# Reading a nanobody's interface with a DoxX-like protein

The starting design is a 118-residue nanobody that sits against a largely helical, hydrophobic face of a DoxX-like protein from Actinomycetes.

Target sequence, possibly one domain of the protein: MMLRLAGLVIAGTGAAHFAAPELFNPITKAAFPENTREWTYGVGAVEVALGLAVTSKKTRLLGLAGTAGYAYWLTSRVRAGRAEG

Starting nanobody: QVQLVEYGGGSVQAGGYLRLSCVASGSISSSDILGWYRQAPGKERELVASIVGTDFTDYADSVKGRFTISRDNAKNTVYLQMNSLKPEDTAVYYCAALLLGYDPSTYWGQGTQVTVSS

Predicted structure:
Amino acid sequence: MMLRLAGLVIAGTGAAHFAAPELFNPITKAAFPENTREWTYGVGAVEVALGLAVTSKKTRLLGLAGTAGYAYWLTSRVRAGRAEG
Amino acid sequence: QVQLVEYGGGSVQAGGYLRLSCVASGSISSSDILGWYRQAPGKERELVASIVGTDFTDYADSVKGRFTISRDNAKNTVYLQMNSLKPEDTAVYYCAALLLGYDPSTYWGQGTQVTVSS
């Protein structure tokens, strides 16, 4: 039950990228200063896929592993971008 | 559910300054995204500035260096400090909040008029 809700939160966050992409600029520009809009849509799609994977018991472990890798990768890009600025 | 109310609009001469406030009624987390949009007559609404937490900000090119967004999470308030105002900044300014979660929602204020005279 708890992981199903966590999956929905991840997927919902991903979906929000398509509804209001420009509001994500403070984070997305830090990670992807070039082609920010395309990256916003791309990372949104990844988050939807990962969130849905976490929601389903059949794909949950893959979804959790993917989310951890994605979170690590994105955090590393944001930190690198902030350090250069 | 969140209601947003803008304060601080008005008329100033070019080169002047204004500070807008947007007070939220309801719970806003530090991960939710807050921003200011503006819409001039006959033009499309445009994002002016956005903030996540207290440290992640972004600005439209037209206002960089002149406008500063900030937030006070204890007061559920987001601010827009507008310096070196130009007639081109004349618009209705709207506060917006994107609340994240399993059912993400965008909330809007009613807007406050800013008029900059030559």
């Amino acid at each position: 039950m708890m992981l199903r809700l966590a999956g929905l939160v991840i997927a919902g966050t991903g979906a929000a990228h398509f509804a209001a992409p420009e509001l994500f600029n403070p984070i997305t520009k830090a990670a992807f200063p070039e082609n920010t809009r395309e990256w916003t849509y791309g990372v949104g799609a990844v988050e939807v896929a990962l969130g849905l994977a976490v929601t389903s018991k059949k794909t949950r472990l893959l979804g959790l592993a993917g989310t951890a890798g994605y979170a690590y990768w994105l955090t590393s890009r944001v930190r690198a971008g902030r350090a250069e600025g | 559910q969140v209601q947003l109310v803008e304060y601080g609009g008005g008329s100033v001469q070019a080169g002047g300054y204004l500070r807008l406030s947007c007070v939220a009624s309801g719970s806003i987390s530090s991960s939710d995204i807050l921003g200011w949009y503006r819409q001039a007559p006959g033009k499309e609404r445009e994002l002016v500035a956005s903030i996540v937490g207290t440290d992640f900000t972004d600005y439209a090119d037209s206002v960089k260096g002149r406008f500063t967004i900030s937030r006070d999470n204890a007061k559920n308030t987001v601010y827009l400090q507008m310096n070196s105002l130009k007639p081109e900044d004349t618009a209705v300014y709207y506060c917006a909040a994107l609340l994240l979660g399993y059912d993400p929602s965008t909330y809007w204020g009613q807007g406050t008029q800013v008029t900059v005279s030559s």

Numbering runs sequentially along each chain, not by an antibody scheme. The nanobody's CDR3 lies along the target from Leu5 to Ala16, CDR1 and the framework gather around target Glu22, Leu23 and Phe24, and CDR2 covers Asn25 to Lys29 and reaches Val78 and Arg82.

All structures and binding changes here come from a computational model, not from measurement. Each candidate makes substitutions in the nanobody and is compared with the reference, the best design so far.

## 1. Gly101→Glu

Gly101 in CDR3 grazes target Leu8, Val9, Gly12 and Thr13. What does glutamate do here?

It is predicted to be very harmful. Glu101 finds no steady contact, and its neighbor Tyr102 loses target Leu5 and Leu8. This close, mostly nonpolar approach probably leaves little room for a side chain.

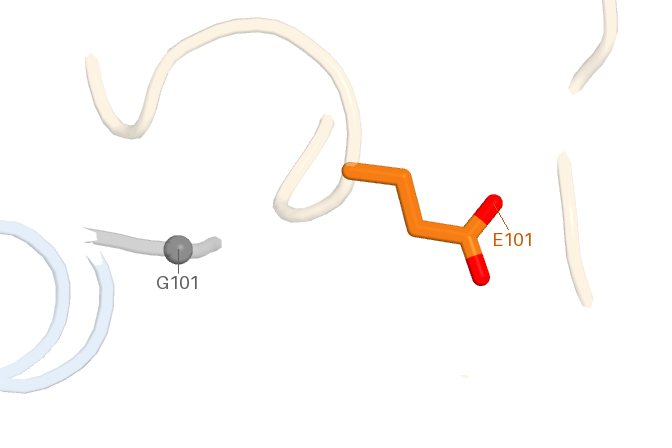
Gly101→Glu, with the old binder laid onto the new pose and no target residue near enough to draw; close-ups show old side chains gray, new ones orange and target residues blue. Only one of the repeated predictions is pictured each time, with dashes for its possible hydrogen bonds; the discussion ignores those that don't recur across predictions.

## 2. Ser50→Gly/Leu100→Met

Ser50 in CDR2 rests on target Pro26, while Leu100 in CDR3 brushes Thr13, Ala16 and Phe24. How does changing both fare?

The candidate scores far below the reference, and the model cannot place it confidently. This pair alone cannot show which substitution is responsible.

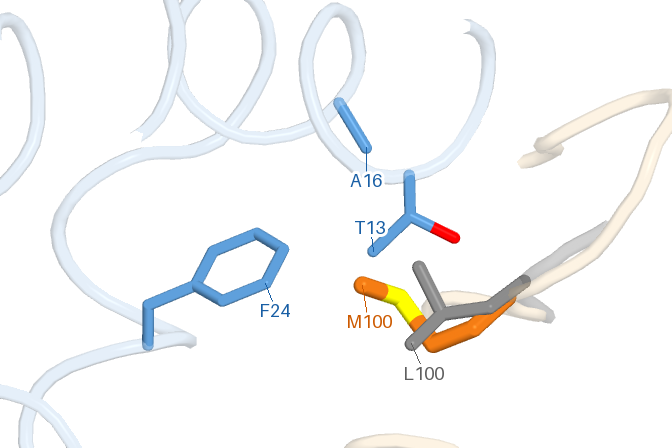
Leu100→Met laid onto the earlier design's pose, beside target Thr13, Ala16 and Phe24.

## 3. Leu100→Met

What if only Leu100, lightly touching target Thr13, Ala16 and Phe24, becomes methionine?

This too underperforms badly in silico. Met100 packs against Thr13, but nanobody Leu98 loses target Leu23. Leucine's particular shape may help seat CDR3. Methionine alone could account for the previous candidate's drop, though here a pose survives.

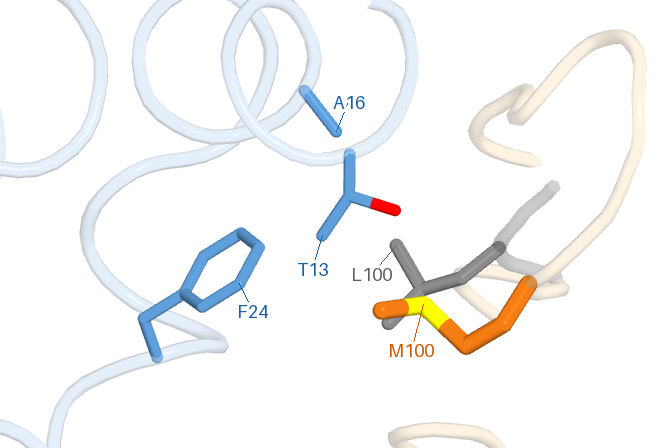
Leu100→Met with target Thr13, Ala16 and Phe24.

## 4. Leu98→Asp

Leu98 in CDR3 nestles against target Ala16, Leu23 and Phe24. How does aspartate compare?

By the model, the candidate is far less likely to bind, and no reliable pose emerges. The substitution probably trades hydrophobic packing for a charge that is costly to bury without a partner.

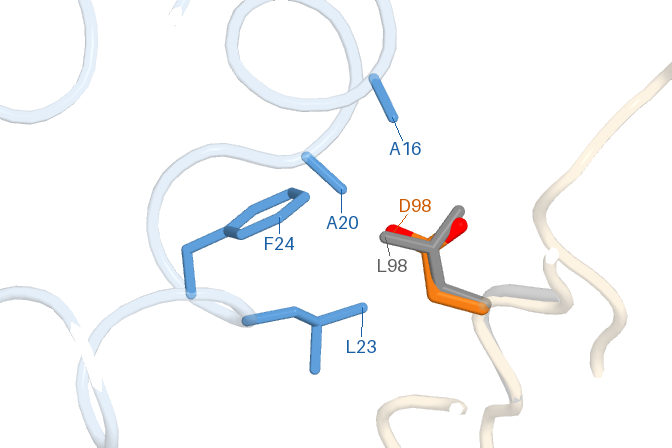
Leu98→Asp laid onto the earlier design's pose, among target Ala16, Ala20, Leu23 and Phe24.

## 5. Leu100→Tyr/Gly101→Met

These CDR3 neighbors skim the target from Leu8 to Ala16, with Leu100 also near Phe24. What happens when both grow?

The pair is predicted to be very harmful, leaving the binding pose uncertain. Crowding against the helix is plausible, but the two effects cannot be separated.

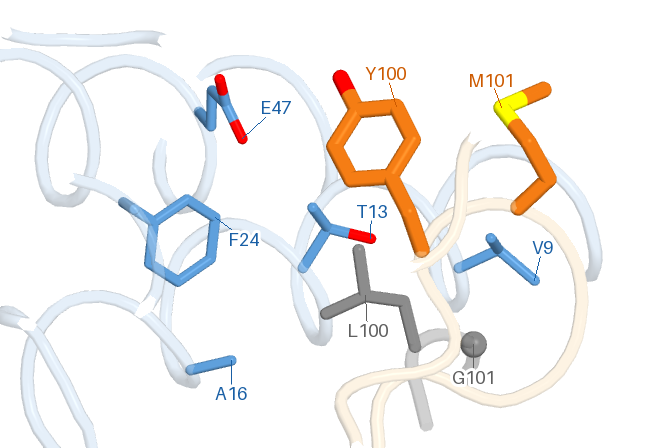
Leu100→Tyr/Gly101→Met with target Val9, Thr13, Ala16, Phe24 and Glu47.

## 6. Ile33→Met

Ile33 in CDR1 leans on target Leu23 and Phe24. What does an unbranched hydrophobic side chain do?

It scores below the reference. Met33 keeps both partners, while target Leu23 gains contact with nanobody Ser50 and loses it with Leu98. The stiffer isoleucine may organize this cluster better.

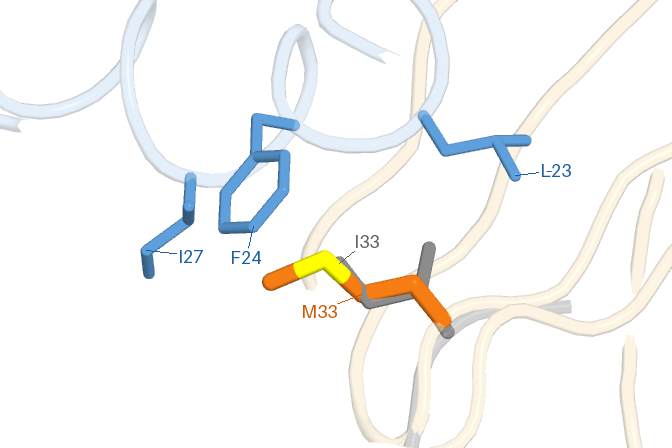
Ile33→Met with target Leu23, Phe24 and Ile27.

## 7. Thr57→Ser/Leu100→Ile

Thr57 in CDR2 only grazes target Pro26, and Leu100 sits loosely by Thr13, Ala16 and Phe24. How do two conservative substitutions fare?

They underperform in silico. Ser57 still grazes Pro26, and Ile100 packs against Thr13 and Phe24. The added contacts do not explain the decline, and neither substitution can be singled out.

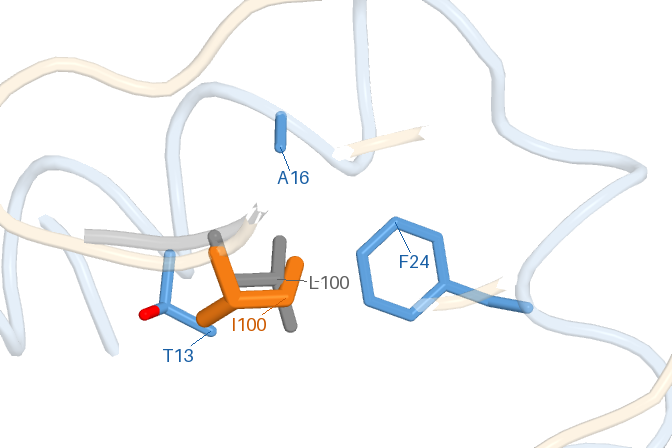
Leu100→Ile with target Thr13, Ala16 and Phe24.

## 8. Leu34→Met/Tyr59→Met

Neither Leu34 in CDR1 nor Tyr59 in CDR2 touches the target steadily. What follows from making both methionine?

The pair is predicted to be helpful, and this candidate becomes the reference. Neither methionine makes a steady contact, but nanobody Ser50 now packs against target Leu23, and Leu100 against Phe24. The benefit may be indirect, through the set of the loops, and could come from either substitution or both.

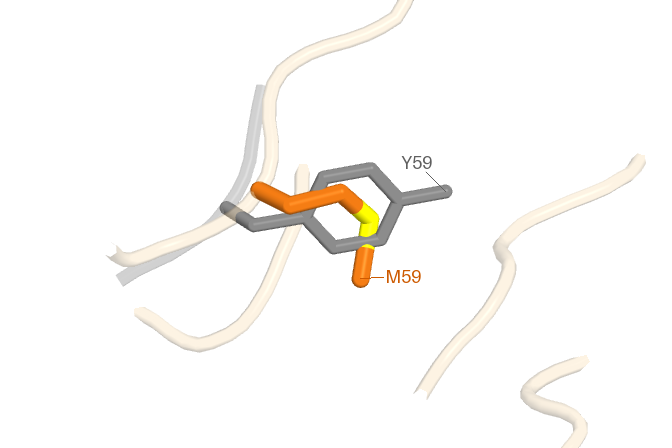
Tyr59→Met, with no target residue near enough to draw.

## 9. Gly35→Trp

Gly35 in CDR1 just reaches target Leu23. What is the effect of the largest side chain?

The candidate scores far below the reference and has no dependable pose. Tryptophan probably takes up space that Leu23 needs.

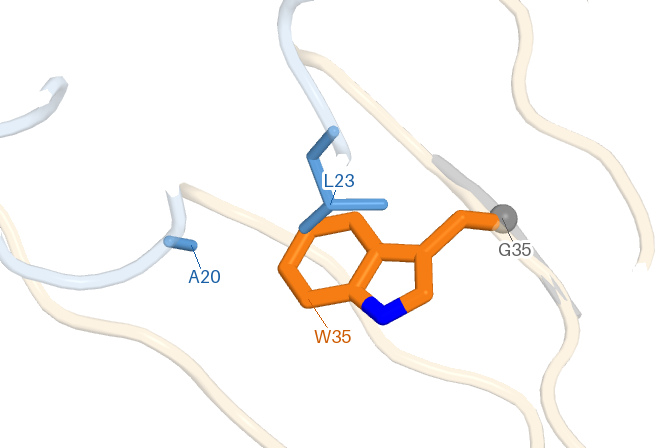
Gly35→Trp laid onto the earlier design's pose, near target Ala20 and Leu23.

## 10. Asp58→Thr

Asp58 in CDR2 hydrogen-bonds to target Asn25, forms a salt bridge with Lys29, and packs against both and Pro26. How does threonine compare?

It makes binding less likely, by the model. Thr58 bonds to the backbone of Asn25 and still touches Pro26, but no longer reaches Lys29. Nanobody Leu100 and Tyr102 also lose contacts. Covering less of the Asn25–Lys29 patch may be the cost.

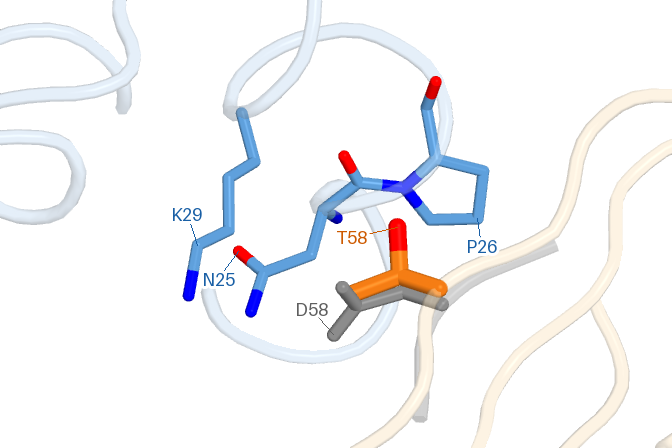
Asp58→Thr with target Asn25, Pro26 and Lys29.

## 11. Ser50→Leu

In the reference, Ser50 lies against target Leu23 and Pro26. What does leucine do between these nonpolar neighbors?

The substitution is predicted to be very harmful, and the model settles on no trustworthy pose. Despite its surroundings, the spot may suit only a small polar side chain.

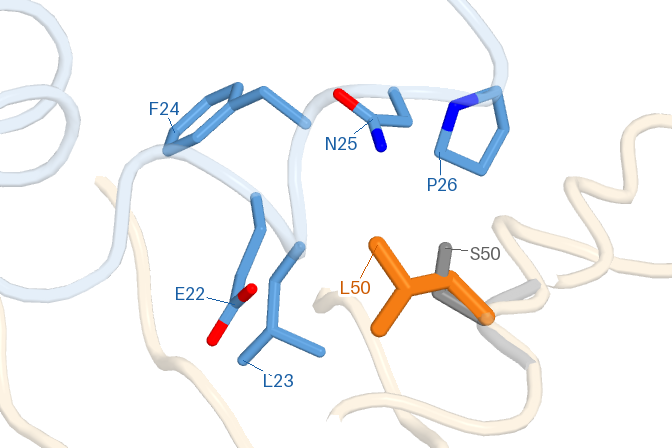
Ser50→Leu laid onto the earlier design's pose, with target Glu22 through Pro26.

## 12. Gly101→Leu

Gly101 skims target Leu8, Val9, Gly12 and Thr13. How does a hydrophobic side chain fare here?

It underperforms by a wide margin in silico, with its placement left in doubt. Since glutamate also scores poorly, the likely problem is having a side chain at all, whatever its chemistry.

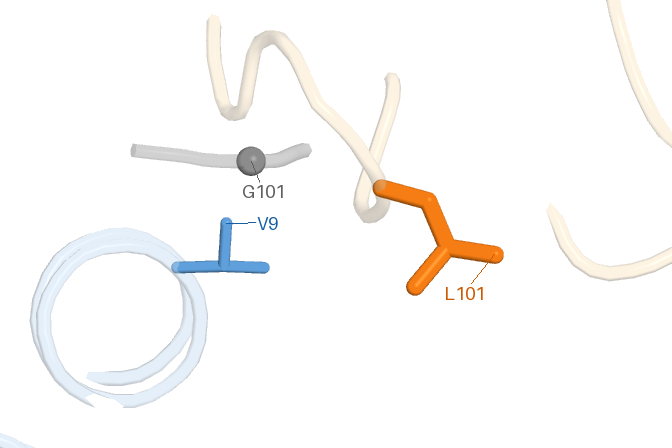
Gly101→Leu with target Val9.

## 13. Asp58→Tyr

Asp58 meets target Asn25, Pro26 and Lys29 through packing, a hydrogen bond and a salt bridge. What does an aromatic ring do instead?

The candidate scores above the reference and replaces it. Tyr58 gives up both polar interactions but packs against all three residues. Nanobody Ser50 gains a hydrogen bond to the backbone of target Leu23, while nanobody Tyr37 loses its bond to Glu22. Read alongside threonine, this suggests that spanning the patch matters more than pairing charges.

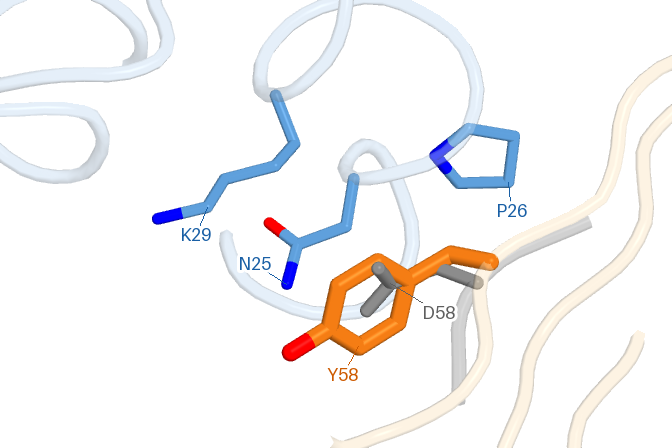
Asp58→Tyr with target Asn25, Pro26 and Lys29.

## 14. Ser50→Ala

Ser50 now hydrogen-bonds to the backbone of target Leu23 and packs against Leu23 and Pro26. What happens without its hydroxyl?

By the model, binding becomes far less likely, and no convincing pose remains. Alanine is small enough to fit, so the hydroxyl itself probably matters.

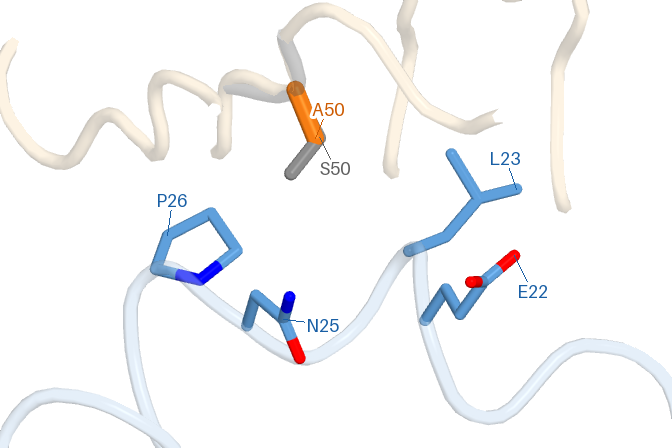
Ser50→Ala laid onto the earlier design's pose, with target Glu22, Leu23, Asn25 and Pro26.

## 15. Thr106→Leu

Thr106 in CDR3 makes glancing contact with target Ala19 and Ala20. How does leucine compare?

It outperforms the reference in silico and is carried forward. Leu106 packs against Ala20, in a target loop. The longer, nonpolar side chain likely closes a gap at the edge of the interface.

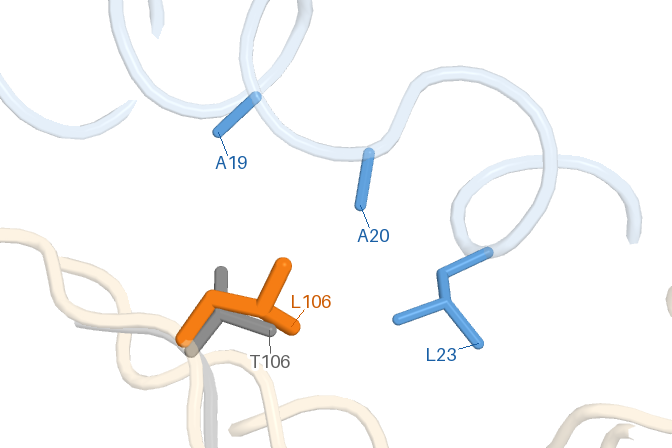
Thr106→Leu with target Ala19, Ala20 and Leu23.

## 16. Ser50→Phe

Ser50 still bonds to the backbone of target Leu23 and touches Pro26. What does phenylalanine do in its place?

It is predicted to be very harmful, and the complex cannot be modelled with confidence. The ring probably crowds the site, and like glycine, leucine and alanine it lacks serine's hydroxyl.

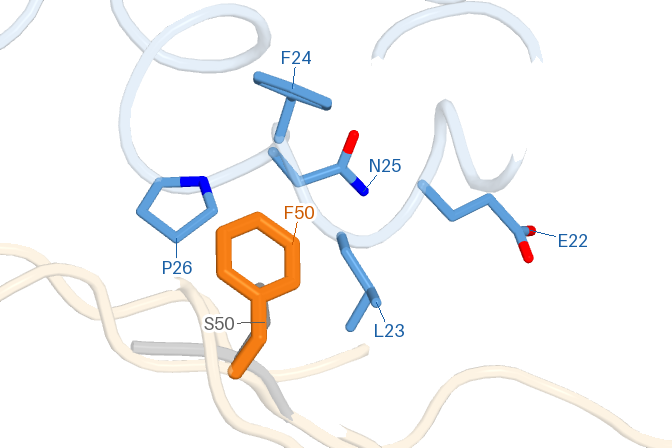
Ser50→Phe laid onto the earlier design's pose, with target Glu22 through Pro26.

## The best design and what the target favors

The best design is candidate 15, carrying Leu34→Met/Asp58→Tyr/Tyr59→Met/Thr106→Leu. It scores far above the starting design, and its predicted interface is confident.

Final nanobody: QVQLVEYGGGSVQAGGYLRLSCVASGSISSSDIMGWYRQAPGKERELVASIVGTDFTYMADSVKGRFTISRDNAKNTVYLQMNSLKPEDTAVYYCAALLLGYDPSLYWGQGTQVTVSS

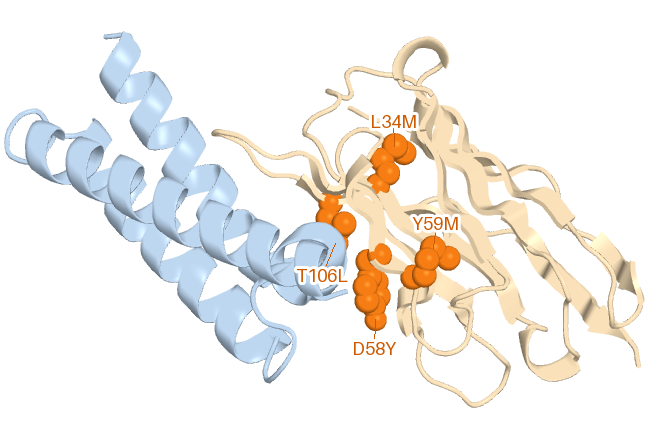
The whole final complex, with the target pale blue, the binder pale orange and side chains that differ from the start as orange spheres.

The predictions favor a closely fitted, mostly hydrophobic surface. Nanobody Ile33, Leu98 and Leu100 gather around target Phe24, with Ile33 also on Leu23, while Tyr102 and Pro104 follow the helix from Leu5 to Ala16. Between them, glycine is favored at 101, where the final model has its backbone hydrogen-bonding to target Thr13.

In CDR2, the model prefers serine at 50, bonded to the backbone of target Leu23, and tyrosine at 58, spanning Asn25, Pro26 and Lys29. Leucine at 106 adds contact with target Ala20. The methionines at 34 and 59 are favored as a pair, without steady contacts of their own.

The predictions argue against bulk at nanobody positions 35 and 101, negative charge at 98, any tested replacement for Ser50, a short threonine at 58, and methionine in place of Ile33 or Leu100.